# Fitting a Helical Minibinder to a Histidine Kinase

How can a small protein grip a surface that mixes oily side chains with positive charges? This site, on a histidine kinase from Bacteroidota, offers leucines and aromatic rings alongside arginine and lysine. A binder must cover the former without stranding the latter away from water.

Target sequence: MNNIFSMNLSRCRNSTGEKVLTDINALADEYLRLSYHGLRARDKNFNADFSTDFDPDLPKVNVVPQDIGRVLLNLINNTFQAVKEVENPKVVVATKHIDNTVQITVSDNGPGIPEAIKDKIFQPFFTTKPTGQGTGLGLSLSYDIVKAHGGSIKIESNENEGATFTIELPI

The starting binder has 70 residues and two helices: SEEEKEERIREIAENYQDEYFDIIKDFGKRFKKLEDEDDEEEDKLLDELHKALDELDKDEEKEVQAVLAQ

Modelled complex:
């Protein structure tokens, strides 16, 4: 078990394209909608309120669009899953230009993430999901992609107050 | 070695995410082509997507378990 964390992470295969100046608002809107369809396919009773809060003057960012799309799809999927038992589930994807970065946030009104595990959720093979719900690699691979773009990803949450994943990408 | 197993599992997961992404993008285009309020066609697409994702999930699980068993 502990040997799993000794993996060599220098070989990232998710970075398979050329970086291009990318409209992050358009990308985030696309993957929010795609994530919702994917979750509906797995559970036709799934229903959540989702919205966007985009900075209309957001600068374009030099990224591999498919790589960032994969990150967004994974984060938004996790966020929809977190709210599926909430009475009035809500998910918000927002963007903001801050200094020399573009910030993307994915927020929910779900149960949040306990402080004890916040540092662990990005570790390879870490999961709180039932057996057979994945390999526990989605967040660690997302972390690797964002780092490969020179960015950062973090979580802000208090238990029972929802969670916000924040991606920052340099301009 | 255990390091080789971890690297193979990472490759399986990366391939899964690539395939998941391709499947979702393809069905996303098909959903965009539907008329609003075409519930029967939407249900058919959701059923097809469900089957595709279920097969992908089962394939990934089998590949991971095979690596762990060695």
């Amino acid at each position: 078990m502990n040997n799993i964390f000794s993996m060599n992470l220098s070989r990232c295969r998710n970075s398979t394209g050329e970086k291009v100046l990318t409209d992050i608002n358009a990308l985030a809107d696309e993957y929010l909608r795609l994530s919702y369809h994917g979750l509906r396919a797995r559970d036709k009773n799934f229903n959540a309120d989702f919205s966007t809060d985009f900075d209309p003057d957001l600068p374009k960012v030099n990224v591999v669009p498919q790589d960032i799309g994969r990150v967004l799809l994974n984060l938004i999927n996790n966020t929809f899953q977190a709210v599926k038992e909430v009475e009035n589930p809500k998910v918000v994807v927002a963007t903001k230009h801050i200094d020399n970065t573009v910030q993307i946030t994915v927020s929910d009104n779900g149960p949040g993430i306990p402080e004890a595990i916040k540092d662990k959720i990005f570790q390879p093979f870490f999961t709180t999901k039932p057996t057979g719900q994945g390999t526990g690699l989605g967040l660690s691979l997302s972390y690797d992609i964002v780092k490969a773009h020179g960015g950062s990803i973090k979580i802000e949450s208090n238990e029972n107050e929802g969670a916000t994943f924040t991606i920052e990408l340099p301009i | 070695s255990e390091e080789e197993k971890e690297e193979r599992i990472r490759e399986i997961a990366e391939n899964y995410q690539d395939e998941y992404f391709d499947i979702i993008k393809d069905f996303g285009k098909r959903f965009k082509k539907l008329e609003d309020e075409d519930d029967e066609e939407e249900d058919k697409l959701l059923d097809e997507l469900h089957k595709a994702l279920d097969e992908l999930d089962k394939d990934e699980e089998k590949e991971v378990q095979a690596v762990l068993a060695q």

Every structure and binding change here is computed from modelled interfaces, and none is measured. Each variant mutates the incumbent, the best binder so far.

## The rim of the site

Problem: Is the interaction likely to be reinforced by Glu6→Met and Glu42→Tyr?

Solution: Yes, likely reinforced, and both mutations are kept. On the binder's first helix, Glu6 has no stable partner, whereas Met6 rests against target Phe125. On the second, Glu42 only grazes target Arg40, whereas Tyr42 packs against and hydrogen-bonds to target His37. Both put underused positions to work, so either could explain the gain.

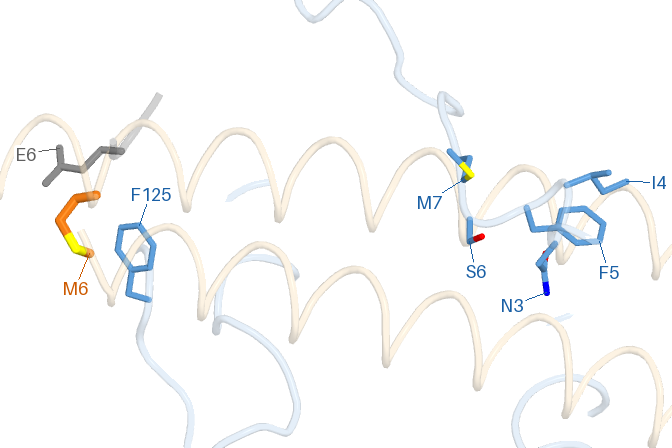
Glu6→Met near target Phe125, with the old side chain gray, the new one orange and target residues blue. Here and below, any dashes link polar atoms that lie close in one sampled model; the text counts only contacts that most of the models share.

## The target's Arg40 to Lys44 stretch

Problem: Does Leu53→Met improve predicted binding, or is it a liability?

Solution: Neither; it's about neutral, and the incumbent stays. This second-helix leucine lies against target Arg42, and methionine also reaches target Gly38. That may be offset by losses elsewhere, including hydrogen bonds from binder Tyr16 and Tyr20 to target Arg42 and Asn77, respectively.

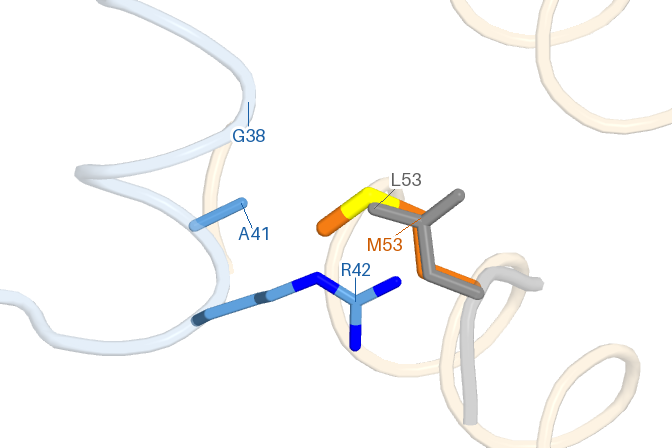
Leu53→Met beside target Gly38, Ala41 and Arg42.

Problem: How does the Glu19→Lys, Asp47→Ala variant compare with the incumbent in predicted affinity?

Solution: It falls short and is dropped. Binder position 19 has no lasting contact either way, but alanine removes Asp47's salt bridge to target Lys44. Binder Tyr16 also loses its bond to target Arg42. The missing charge pair is a plausible cause, though it is not tested alone.

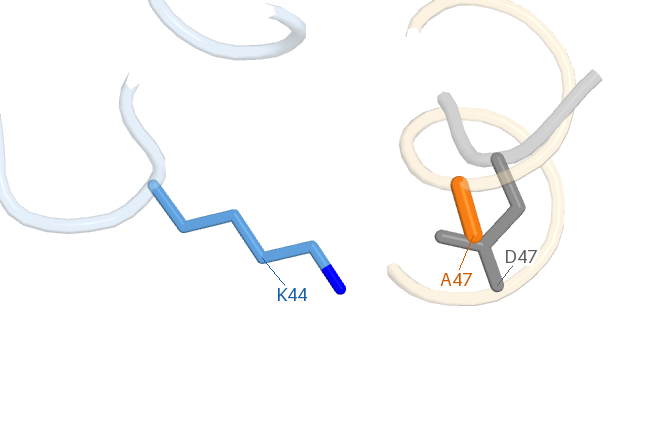
Asp47→Ala opposite target Lys44.

Problem: Judge the Leu46→Tyr, His50→Ile variant: does predicted binding drop?

Solution: Yes, it drops sharply, and the variant is discarded. In the incumbent, Leu46 nestles against target Arg40, Ala41 and Lys44, while His50 hydrogen-bonds to the backbone of target Ala41. Tyrosine may crowd this spot, and isoleucine's side chain cannot hydrogen-bond, but no reliable pose emerges to check either idea.

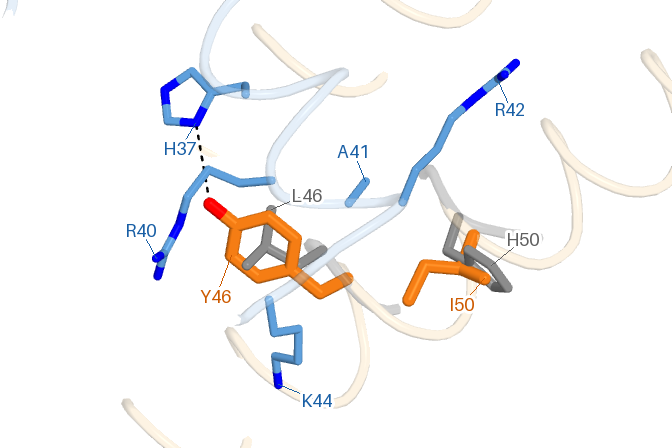
Leu46→Tyr and His50→Ile near target Arg40, Ala41 and Lys44.

## Along the binder's first helix

Problem: Does Phe31→Tyr make this a weaker binder in the model?

Solution: Not weaker; predicted stronger, in fact, and it becomes the incumbent. Both rings pack against target His37, and the added hydroxyl may suit that polar neighbourhood, although no new hydrogen bond appears. Binder Phe27 now also meets His37, and binder Arg10 meets target Leu141.

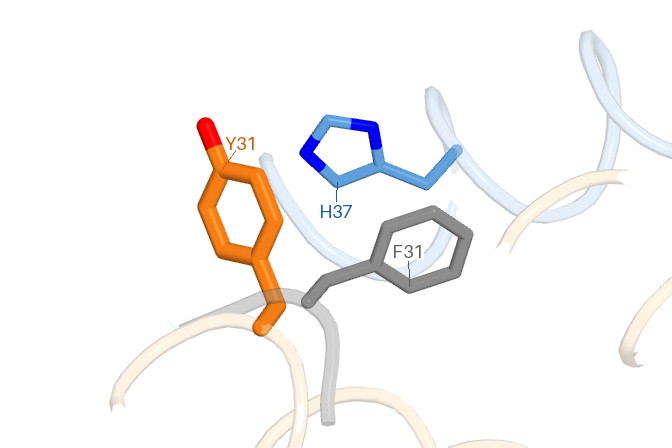
Phe31→Tyr against target His37.

Problem: Is predicted binding gained or reduced with Arg10→Tyr and Glu61→Arg?

Solution: Reduced, so neither is adopted. Tyr10 keeps arginine's contact with target Leu141 and adds Leu137, but the salt bridge to target Asp144 becomes a hydrogen bond. Binder position 61 only skims target Gly132 either way. In this setting, the extra packing may not repay the lost charge pair.

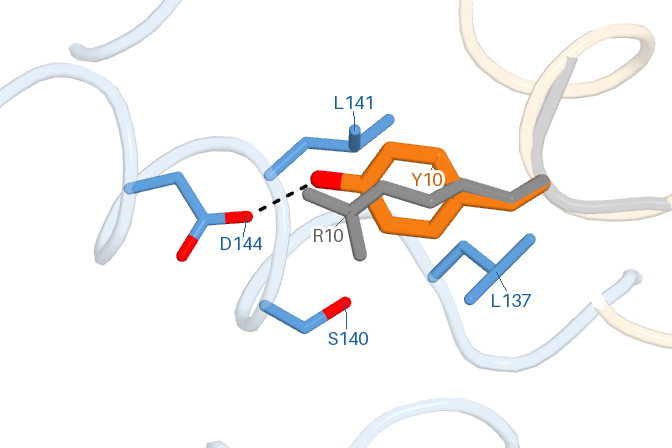
Arg10→Tyr near target Leu137, Leu141 and Asp144, with the old binder laid onto the new pose.

Problem: Is the interaction likely to be reinforced by Ala13→Tyr and Phe21→Lys?

Solution: No, likely severely undermined, and the incumbent stays. The binder's small Ala13 fits against target Thr135 and Leu137, and its Phe21 sits among target Tyr31, Gln66, Gly69 and Arg70. The variant has no trustworthy pose. Tyrosine may be too large, while lysine trades a well-packed ring for a positive charge beside an arginine.

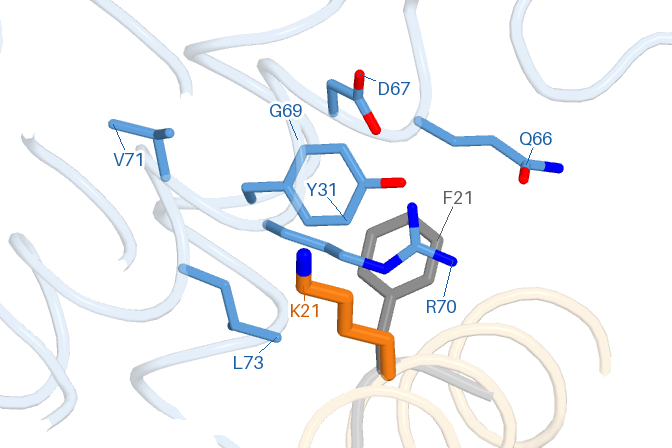
Phe21→Lys among target Tyr31, Gln66, Gly69 and Arg70, with the variant laid onto the earlier pose.

Problem: Do Arg10→Tyr, Lys25→Leu and Leu53→Asp improve predicted binding, or are they a liability?

Solution: Together they're a liability and are set aside. Tyr10 reaches target Leu9 and Pro124 but again reduces the Asp144 salt bridge to a hydrogen bond. Leu25 packs on target Tyr31, which lysine only brushes, and Asp53 replaces packing on target Arg42 with a salt bridge. Meanwhile, binder Tyr20 and Ile24 lose target Asn77 and Leu73, respectively. New contacts need not outweigh those they displace.

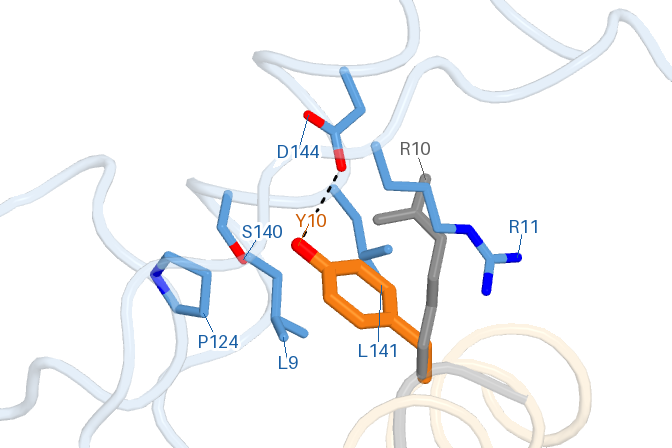
Arg10→Tyr near target Leu9, Pro124 and Asp144, with the old binder laid onto the new pose.

## Across both binder helices

Problem: How does the Phe27→Tyr, Leu53→Arg variant compare with the incumbent in predicted affinity?

Solution: It falls far short and is rejected. The incumbent's Phe27 leans on target His37 and its Leu53 on target Arg42. Placing one arginine against another could cause repulsion, but with two mutations and no dependable pose, that remains an inference.

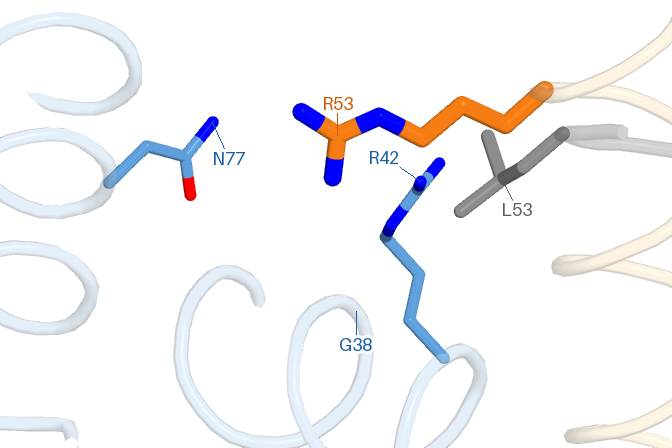
Leu53→Arg near target Gly38, Arg42 and Asn77.

Problem: Judge the Lys25→Arg variant: does predicted binding drop?

Solution: No, it holds about steady, and the incumbent is retained. Arginine keeps the charge and lies more fully against target Tyr31 than lysine does. Its flat tip suits an aromatic neighbour, yet this contact seems to add little.

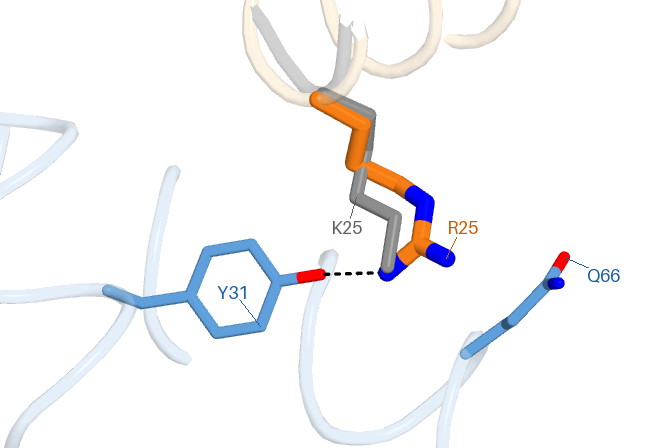
Lys25→Arg beside target Tyr31 and Gln66, with the old binder laid onto the new pose.

Problem: Do Glu14→Leu, Leu46→Trp and Leu49→Gly make this a weaker binder in the model?

Solution: Yes, a much weaker one by prediction, and none is kept. Leu14 adds target Arg70 to its Leu141 contact. Trp46 hydrogen-bonds to the backbone of target Arg40, while Gly49 gives up leucine's packing on target Ala41. The binder shifts, and its Phe21 loses target Gln66. A bulky ring beside a helix-destabilizing glycine may disturb the fit.

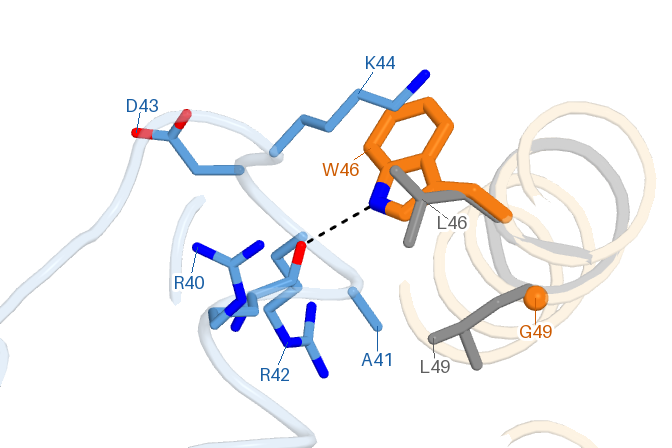
Leu46→Trp and Leu49→Gly near target Arg40, Ala41 and Lys44, with the old binder laid onto the new pose.

Problem: Is predicted binding gained or reduced with Arg10→Tyr, Glu60→Tyr and Glu63→Arg?

Solution: Gained, and all three are carried forward. This time Tyr10 leaves target Asp144 and Leu141 for Leu9, Pro124, Phe125 and Leu137, a nonpolar patch suited to a ring. Tyr60 settles on target Thr135, which glutamate only grazes, and binder Tyr16 and Gln17 also engage that threonine. Binder position 63 stays unpartnered. Since Tyr10 also appears in two losing variants, its value may depend on accompanying mutations.

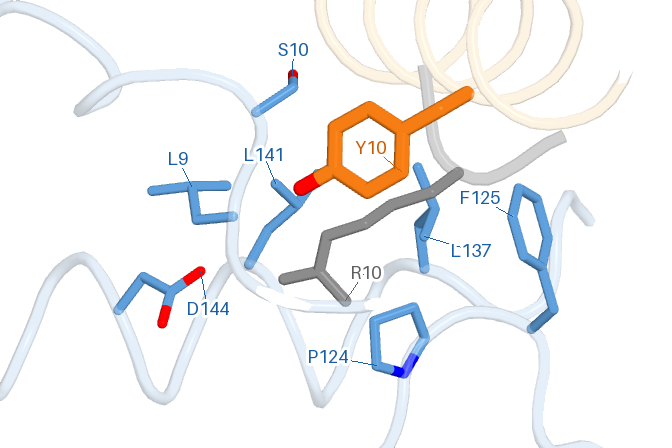
Arg10→Tyr with target Leu9, Pro124, Phe125, Leu137 and Asp144.

Problem: Is the interaction likely to be reinforced by Tyr20→Leu, Ile24→Val, Leu49→Gln and Glu61→Arg?

Solution: Yes, likely reinforced, giving a new incumbent. Leu20 gives up tyrosine's packing on target Leu73 and hydrogen bond to Asn77, and merely brushes target Arg42. Val24 still covers target Leu34 and Leu73, Gln49 still meets target Ala41, and Arg61 skims target Gly132. Binder Phe27 loses its packing too, so the contacts do not explain this gain.

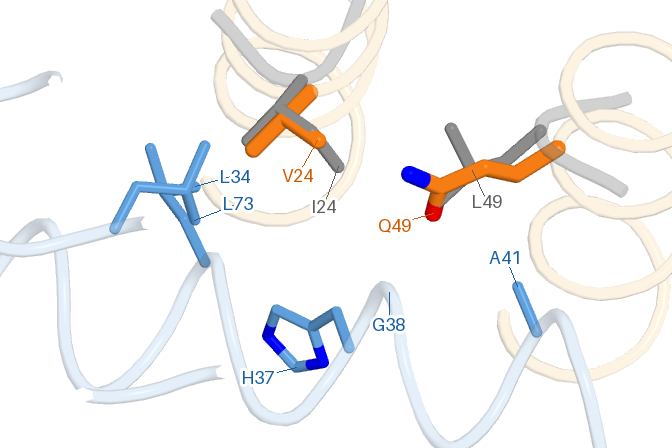
Ile24→Val and Leu49→Gln near target Leu34, Ala41 and Leu73.

## Around the target's Leu141 and Ala41

Problem: Do Gln17→Glu and His50→Lys improve predicted binding, or are they a liability?

Solution: Neither; they're about neutral and are not adopted. Glu17, shaped much like glutamine, keeps the hydrogen bond to target Thr135 and the packing on Leu141. Lys50 packs against target Ala41 in place of histidine's backbone hydrogen bond, suggesting that this bond is replaceable.

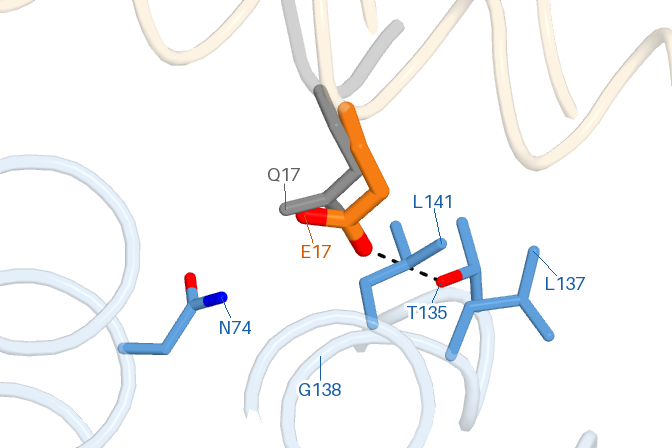
Gln17→Glu near target Thr135 and Leu141.

Problem: How does the Gln17→Glu, Lys25→Leu, His50→Lys variant compare with the incumbent in predicted affinity?

Solution: It matches closely, so the incumbent stands. Glu17 and Lys50 behave as before, and Leu25 turns lysine's glancing contact with target Tyr31 into packing. Binder Tyr16 loses its bond to target Arg42, however. As with Arg25, closer contact here brings no evident reward.

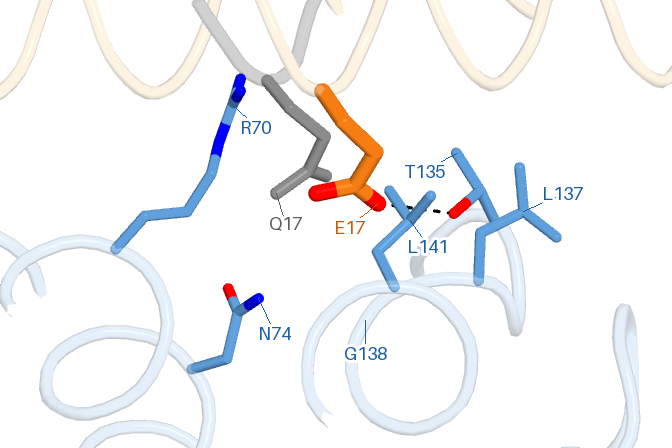
Gln17→Glu near target Arg70, Thr135 and Leu141.

Problem: Judge the Glu14→Ile variant: does predicted binding drop?

Solution: No, it holds roughly steady, and glutamate stays. Isoleucine exchanges a salt bridge to target Arg11 for packing against target Cys12, Arg13, Leu137 and Leu141. The two kinds of interaction appear to be worth about the same here.

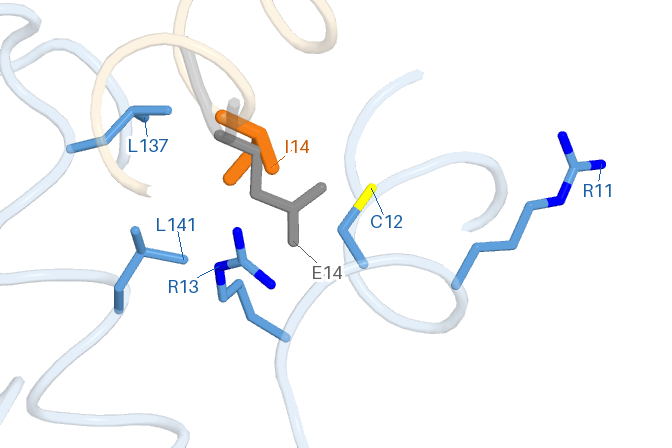
Glu14→Ile among target Arg11, Cys12, Arg13, Leu137 and Leu141.

Problem: Do Gln17→Glu, Glu41→Ala and Gln65→Asn make this a weaker binder in the model?

Solution: Not weaker, just about equivalent by prediction, and the incumbent remains. Glu17 preserves the contacts with target Thr135 and Leu141 and adds a backbone hydrogen bond with target Arg70. Binder positions 41 and 65 have no stable target partner before or after, which fits the lack of change.

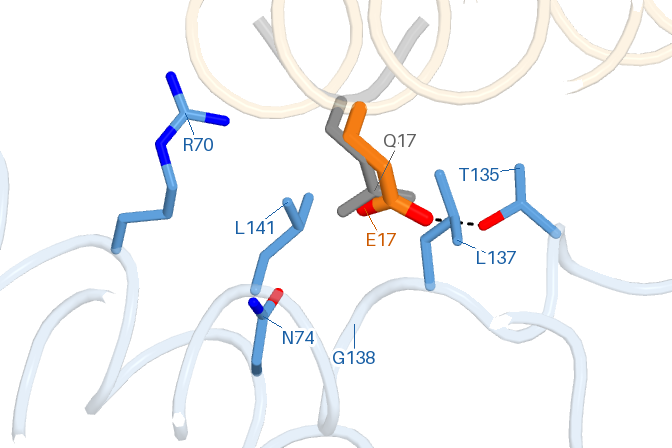
Gln17→Glu with target Arg70, Asn74, Thr135 and Leu141.

## What this target wants

The best design carries Glu6→Met, Arg10→Tyr, Tyr20→Leu, Ile24→Val, Phe31→Tyr, Glu42→Tyr, Leu49→Gln, Glu60→Tyr, Glu61→Arg and Glu63→Arg. It has a confidently modelled interface and is predicted to bind far better than the start.

Final sequence: SEEEKMERIYEIAENYQDELFDIVKDFGKRYKKLEDEDDEEYDKLLDEQHKALDELDKDYRKRVQAVLAQ

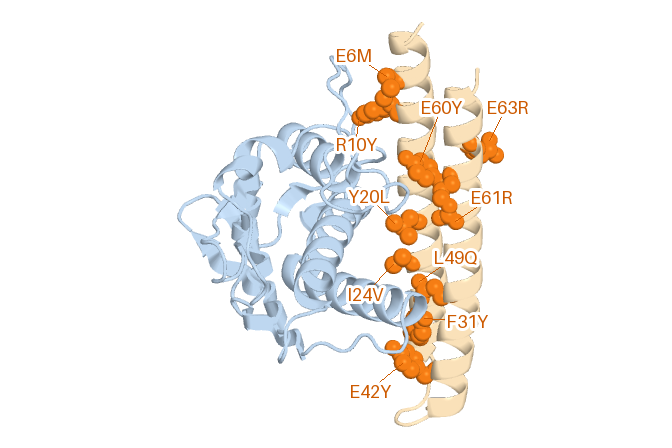
The final complex, with the target pale blue, the binder pale orange and the mutated side chains as orange spheres.

The predictions favor nonpolar and aromatic cover along the binder's first helix. Met6, Ile9 and Tyr10 gather at target Phe125, a small Ala13 faces target Leu137, Phe21 sits beside target Gly69, and Val24 covers the target's Leu34 and Leu73. Binder tyrosines at 31 and 42 suit target His37, with the gain isolated only at 31. Binder Tyr16, Gln17 and Tyr60 meet target Thr135.

The favored design also pairs acids with the target's positive charges: binder Glu11 and Glu14 with Arg11, Asp18 with Arg70, Asp43 and Asp47 with Lys44, and Asp57 with Arg42. Leucine serves at binder position 46 and leucine or methionine at 53, while positions 14, 17, 25 and 50 allow some latitude.

The predictions argue against bulky rings at binder positions 13 and 46, lysine at 21, glycine at 49, either charge at 53, and removing the acid at 47. Each warning comes from a variant with several mutations, so treat it as a likely hazard.